# Designing a nanobody against Cmr5

The target was Cmr5, a CRISPR type III-B/RAMP module-associated protein from Thermocrinis.

Target sequence: MRSKVQKLAQLAYECVKEVKGKEFASKYLAYARKLPSMITYNGLLTTVAFAKTKAKKEDAWRKLLEHLEKFLRKEGIKQDNKDLIEFLSEREVQEYRFITKRVLDFSQWLKRVAEGEIEDEGKAD

Starting nanobody, numbered sequentially along the chain: QVQLVETGGGLVQAGGSLRLSCAASGNKFPINLMGWYRQAPGKQRELVAAIPLSGMTDYADSVQGRFTISRDNAKNAVYLQMNSLTPEDTAVYFCNAIQVRLTRRVSLYIYWGQGTQVTVSS

All structures and binding effects described here were computed, and none was measured.

## The surface around the target's Ala49, Phe50 and Lys54

The first variant put arginine in place of the binder's Asp58, in CDR2, and glutamate in place of Ile98, in CDR3. The result was a large predicted loss. Asp58 had rested on the target's Phe50 and formed a salt bridge with its Lys54, while Ile98 had packed against the target's Ala49. The variant could not be placed on the target with confidence, so its new contacts were unknown. Arginine may have been repelled by the lysine, and glutamate may have brought a charge into a nonpolar spot, but the loss could not be divided between them. The starting design remained the parent sequence, the best so far and the basis for the next edit.

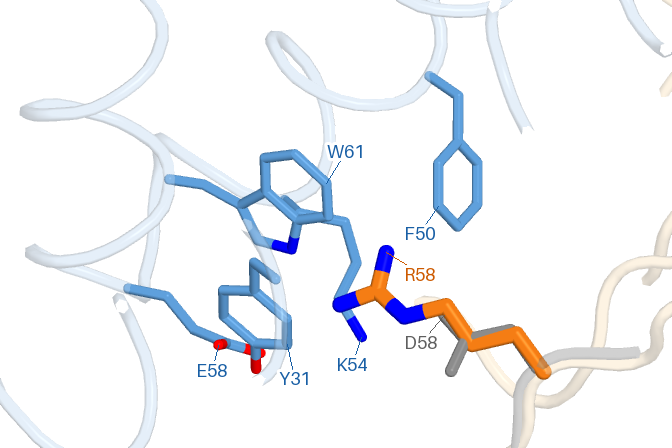
Arginine in place of Asp58, laid onto the parent's pose near the target's Phe50 and Lys54, with the old side chain gray, the new one orange and target residues blue. Only one of the repeated predictions is pictured each time, with dashes for its possible hydrogen bonds; the text counts only contacts that most of the models share.

Asparagine in place of the binder's Ile98, with no other edit, gave a predicted loss. Where isoleucine had packed against the target's Ala49, asparagine only grazed it. Elsewhere, the binder's Asn32 lost its hydrogen bond to the target's Thr46, and the binder's Leu47 and Val100 drew away from the target's Lys54 and Thr46, respectively. An amide gives up favorable contacts with water when it is enclosed, and an alanine side chain offers no hydrogen bond in return, which may explain the cost. The edit was dropped.

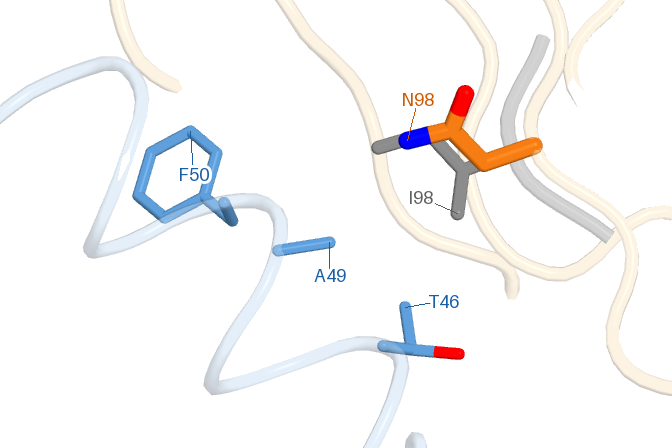
Asparagine in place of Ile98, with the target's Thr46, Ala49 and Phe50.

With serine in place of the binder's Asp58, predicted binding was essentially unchanged, and the parent sequence stayed. Serine still lay against the target's Phe50 but could not form the salt bridge to Lys54, so that bridge appeared dispensable. Exposed charge pairs often contribute little, because water stabilizes each partner well. The same contacts at the binder's Asn32, Leu47 and Val100 disappeared as in the previous variant, which suggested that the earlier loss had arisen at position 98 itself.

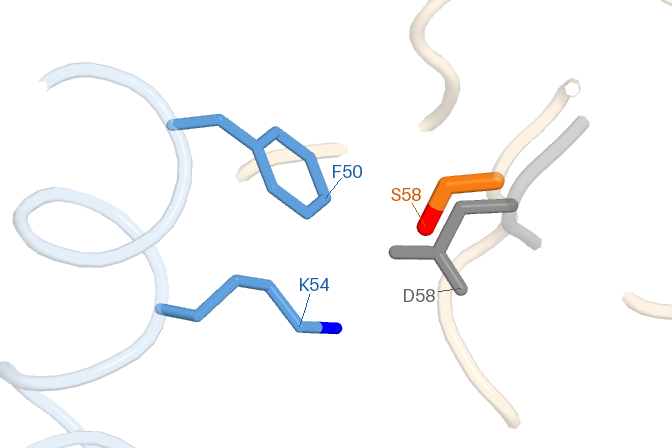
Serine in place of Asp58, with the target's Phe50 and Lys54.

## CDR3 near the target's Leu45 and Glu92

The next variant had phenylalanine in place of Leu108 and histidine in place of Tyr109, both in the binder's CDR3, and it brought a predicted gain. Leu108 had packed on the target's Leu45, and the larger ring kept that contact while also reaching Ala49 and Ile85, all nonpolar partners. Neither residue at position 109 touched the target consistently. The binder's Val106 gained the target's Ser89, its Leu47 moved from the target's Phe50 and Lys54 to Thr53, and its Asn32 lost the hydrogen bond to Thr46. The broader packing was a plausible cause, but with the edits made together, neither could be credited. Both entered the parent sequence.

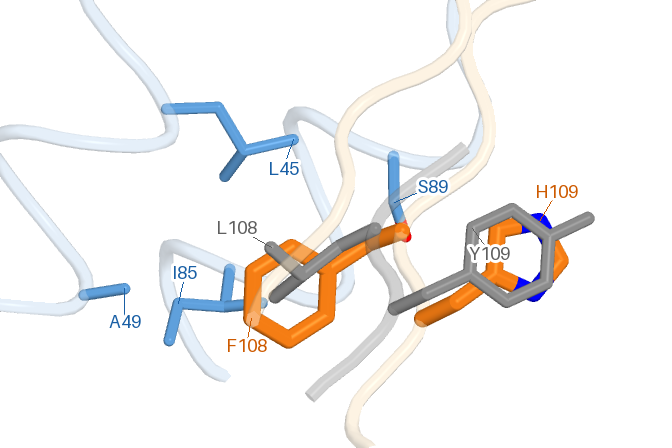
Phenylalanine in place of Leu108 and histidine in place of Tyr109, with the target's Leu45, Ala49, Ile85 and Ser89.

Glutamate in place of Ile110, further along the binder's CDR3, produced a predicted gain and was carried forward. Neither side chain made a lasting contact with the target, so the contacts did not explain the result. An effect on the loop's shape or on the binder's overall charge was possible, though unproven.

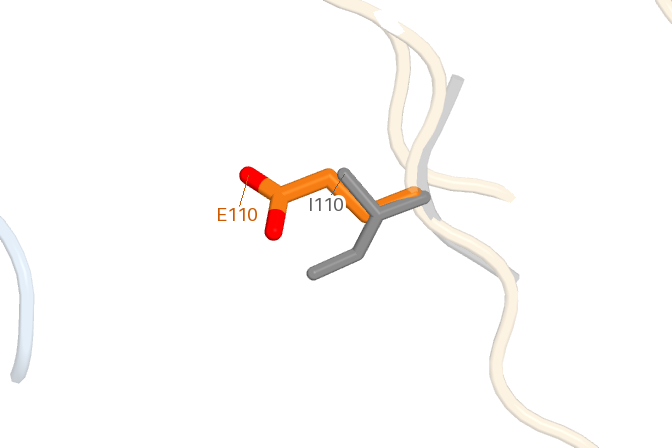
Glutamate in place of Ile110, with no target residue near enough to be drawn.

Lysine in place of the binder's Arg105, also in CDR3, made no appreciable difference to predicted binding. Arginine had packed on the target's Glu92, formed a salt bridge with it and hydrogen-bonded to the backbone of Glu90. Lysine kept the positive charge but retained only the packing on Glu92. The polar bonds to this target loop therefore seemed to add little. The parent sequence kept arginine.

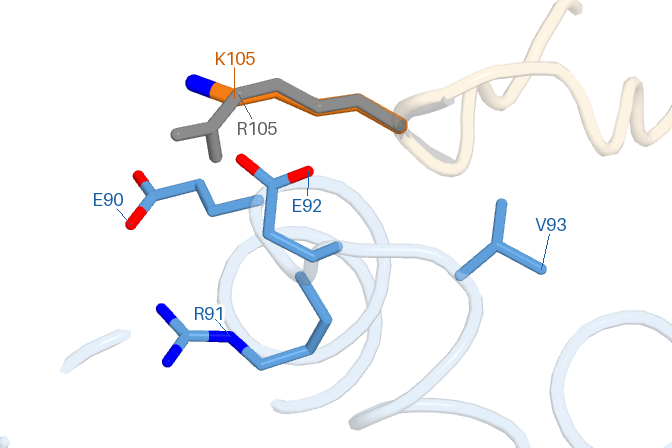
Lysine in place of Arg105, with the target's Glu90, Arg91, Glu92 and Val93.

## CDR2 beside the target's Asn42

A predicted gain followed from phenylalanine in place of the binder's Pro52, in CDR2. Proline had packed only on the target's Asn42, whereas phenylalanine spread across Met38, Asn42, Thr46 and Phe50. A broad, flat ring is well suited to covering methionine, the methyl group of threonine and another aromatic side chain, and it probably filled space that the compact proline had left open. Because this edit was made alone, the gain could be assigned to it. Phe52 joined the parent sequence.

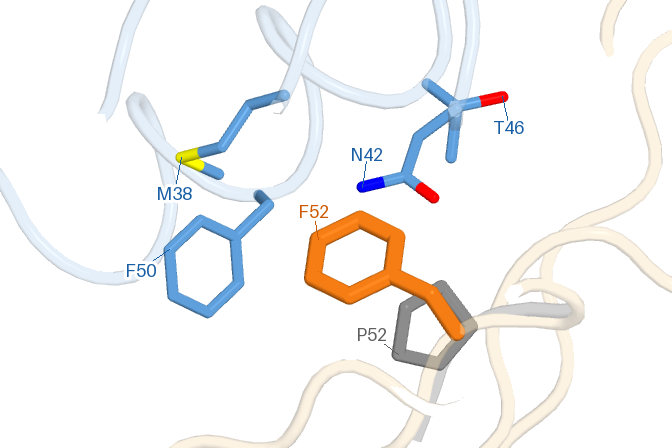
Phenylalanine in place of Pro52, with the target's Met38, Asn42, Thr46 and Phe50.

## CDR3 along the target's Ile85 to Val93

Leucine in place of the binder's Phe108 restored the starting residue and left predicted binding about level. Leucine held on to the target's Leu45 but gave up Ala49 and Ile85, while the binder's Val100 regained contact with the target's Thr46. The ring's extra reach thus seemed unnecessary in this background, which weakened the packing explanation for the earlier paired gain. It did not prove that His109 was responsible, since positions 52 and 110 had changed in the meantime. Phe108 stayed in the parent sequence.

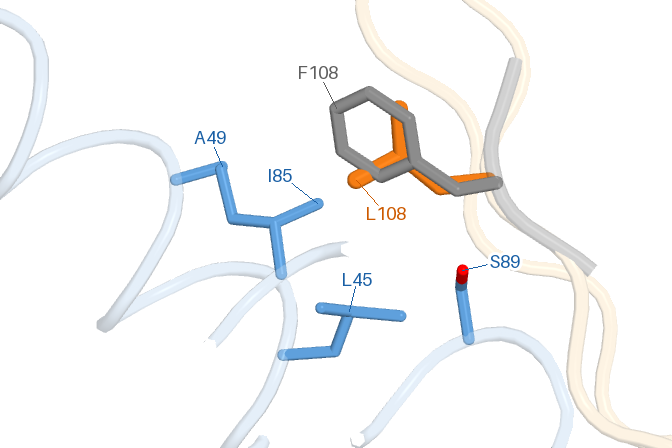
Leucine in place of Phe108, with the target's Leu45, Ala49, Ile85 and Ser89.

Proline in place of the binder's Arg105 yielded neither a predicted gain nor a loss, and was not kept. It packed on the target's Glu90, without arginine's hydrogen bond to that residue or its contacts with Glu92. The binder's Arg104 lost its backbone hydrogen bond with the target's Val93, while the binder's Val106 picked up packing on Val93. Proline restricts backbone geometry, and the loop apparently adjusted at little net cost.

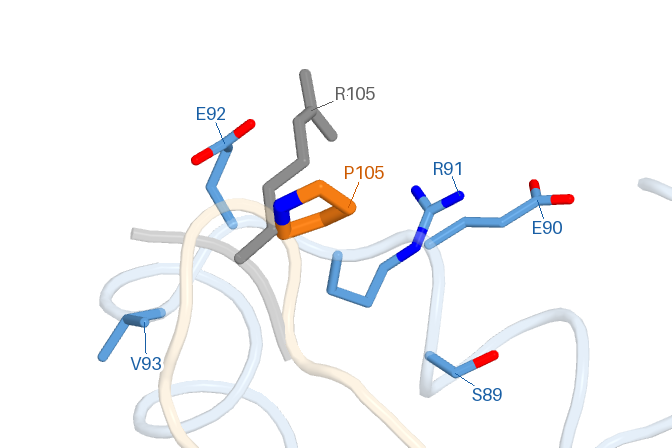
Proline in place of Arg105, with the target's loop and flanking residues from Ser89 to Val93.

Predicted binding also held steady with tyrosine in place of the binder's Arg105. The ring lay against the target's Glu92, and both the salt bridge and the hydrogen bond to the Glu90 backbone were absent. Charged, cyclic and aromatic side chains had now performed alike, suggesting that this position demanded no particular chemistry. Arginine was again retained.

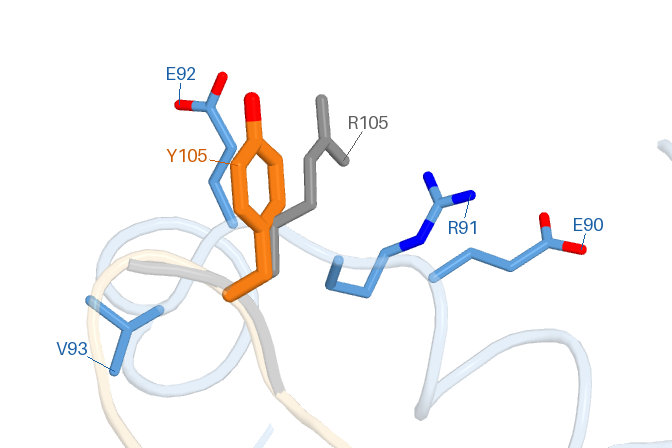
Tyrosine in place of Arg105, with the target's Glu90, Arg91, Glu92 and Val93.

## The surface around the target's Leu45 and Thr46

Asparagine in place of Leu33, in the binder's CDR1, led to a predicted loss and was discarded. Leucine had packed against the target's Phe50, but asparagine only brushed Phe50 and Thr46. The two side chains are similar in shape, so the likely difference was polarity, an amide being a poorer partner than a hydrocarbon for the aromatic ring. The result resembled that of asparagine at binder position 98, on the same part of the target.

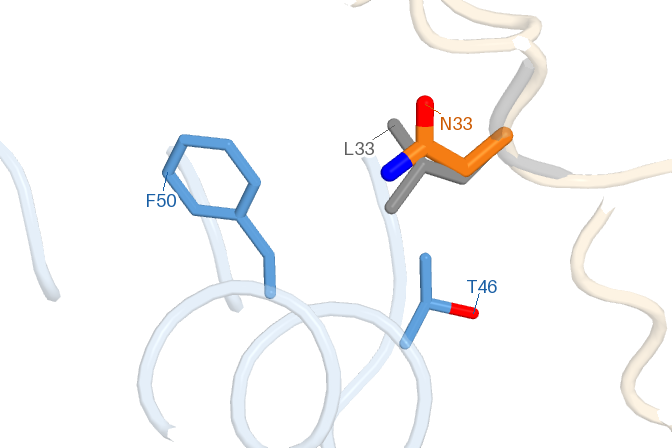
Asparagine in place of Leu33, with the target's Thr46 and Phe50.

Methionine in place of the binder's Asn32, in CDR1, together with proline in place of Val100, in CDR3, came out as a predicted loss. Asn32 had packed on the target's Thr46, and methionine lay on Asn42 instead. Proline kept valine's contact with the target's Leu45. The binder's Leu33 gained Thr46, but its Met56 lost contact with the target's Ser37 and Tyr41. The longer methionine may have disturbed the fit of nearby CDR2, or proline may have strained CDR3. The variant could not distinguish these possibilities, and neither edit was kept.

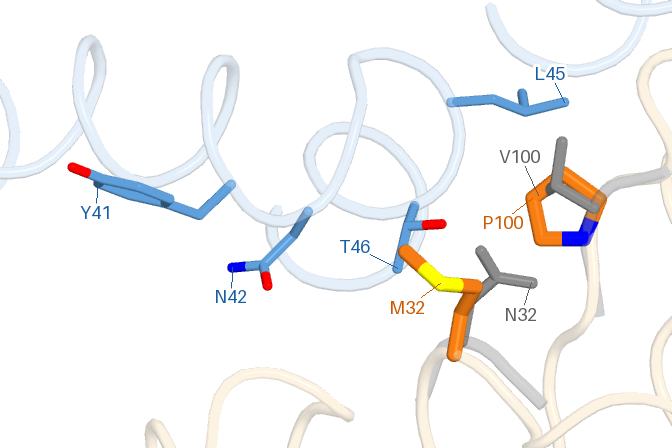
Methionine in place of Asn32 and proline in place of Val100, with the target's Tyr41, Asn42, Leu45 and Thr46.

Leucine in place of the binder's Ile98 was neutral in the prediction. In this parent sequence, isoleucine made only glancing contact with the target's Ala49, and leucine did the same. Set beside the loss with asparagine, this suggested that nonpolar character mattered more here than exact branching or tight packing. Ile98 remained.

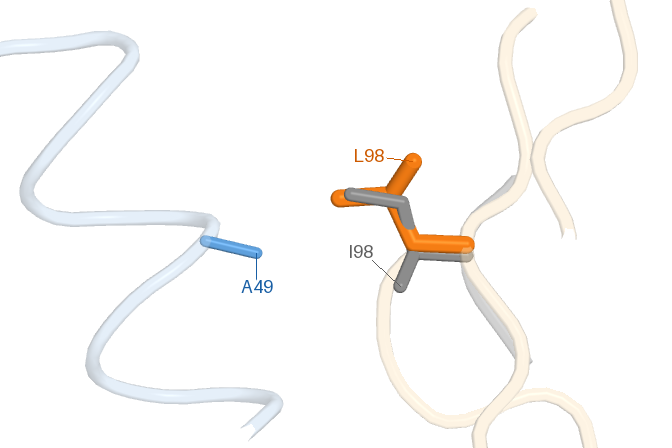
Leucine in place of Ile98, with the target's Ala49.

## CDR3 at the target's Val93 and Tyr96

Glutamine in place of the binder's Leu102 caused no clear change in predicted binding and was not adopted. Leucine had packed on the target's Val93 and Tyr96, and glutamine kept only Tyr96. Elsewhere, the binder's framework residue Tyr37 gained a hydrogen bond to the target's Thr53. An amide was thus tolerated here, unlike at binder positions 33 and 98, perhaps because its polar end could stay in water while its methylene groups met the tyrosine.

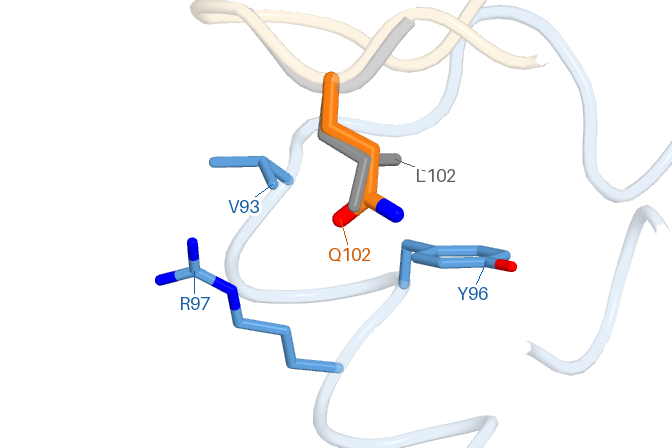
Glutamine in place of Leu102, with the target's Val93, Tyr96 and Arg97.

A variant with methionine in place of the binder's Leu102 and tyrosine in place of Arg105 was predicted to bind about as well as the parent sequence. Methionine, flexible and nonpolar, preserved leucine's packing on the target's Val93 and Tyr96. Tyrosine lay on the target's Arg91 and Glu92 without arginine's polar bonds, and the binder's Val106 gained contact with Val93. The outcome agreed with the tolerance each position had shown separately. Neither edit was carried forward.

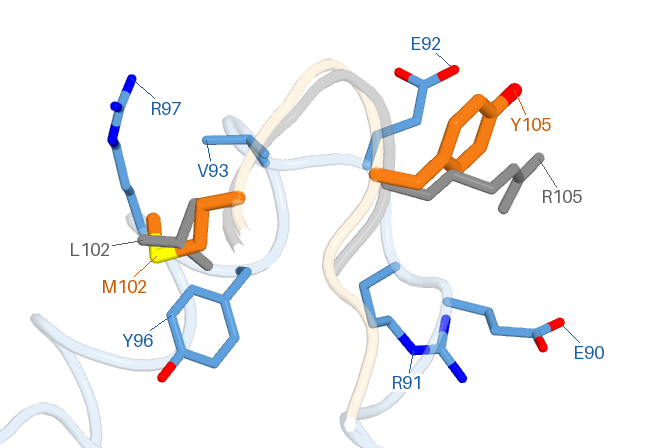
Methionine in place of Leu102 and tyrosine in place of Arg105, with the target's Glu90 to Val93, Tyr96 and Arg97.

## What Cmr5 asked of a binder

The best design overall differed from the start by Phe52, Phe108, His109 and Glu110. It showed a large predicted gain over the starting nanobody, and its interface was modelled with confidence.

Best design: QVQLVETGGGLVQAGGSLRLSCAASGNKFPINLMGWYRQAPGKQRELVAAIFLSGMTDYADSVQGRFTISRDNAKNAVYLQMNSLTPEDTAVYFCNAIQVRLTRRVSFHEYWGQGTQVTVSS

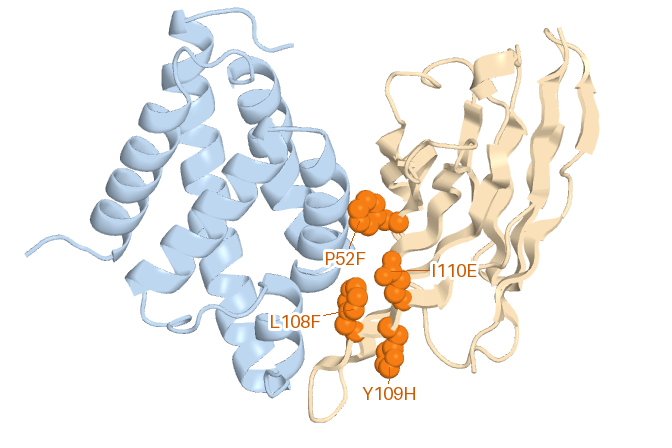
The whole final complex, with the target pale blue, the binder pale orange and the side chains that differ from the start as orange spheres.

The predictions favored nonpolar coverage of the target's helical surface from Met38 to Phe50. The clearest preferences in the binder were phenylalanine over proline at 52, leucine at 33 against the target's Phe50, and isoleucine or leucine at 98 near its Ala49. Either leucine or phenylalanine served at binder position 108, against the target's Leu45. Glutamate at 110 was favored for reasons the contacts did not reveal, and His109 was never tested alone.

In the modelled complex, the binder's Arg104 and Val106 formed backbone hydrogen bonds with the target's Val93 and Arg91, and its Glu46 and Asp61 formed salt bridges with the target's Lys57 and Lys27. None of these binder residues was edited, so their importance remained open. The salt bridges made by the binder's Asp58 and Arg105 could each be removed without predicted cost, and positions 102 and 105 accepted varied side chains.

The predictions argued against asparagine at binder positions 33 and 98, against methionine at 32 combined with proline at 100, and most strongly against arginine at 58 combined with glutamate at 98.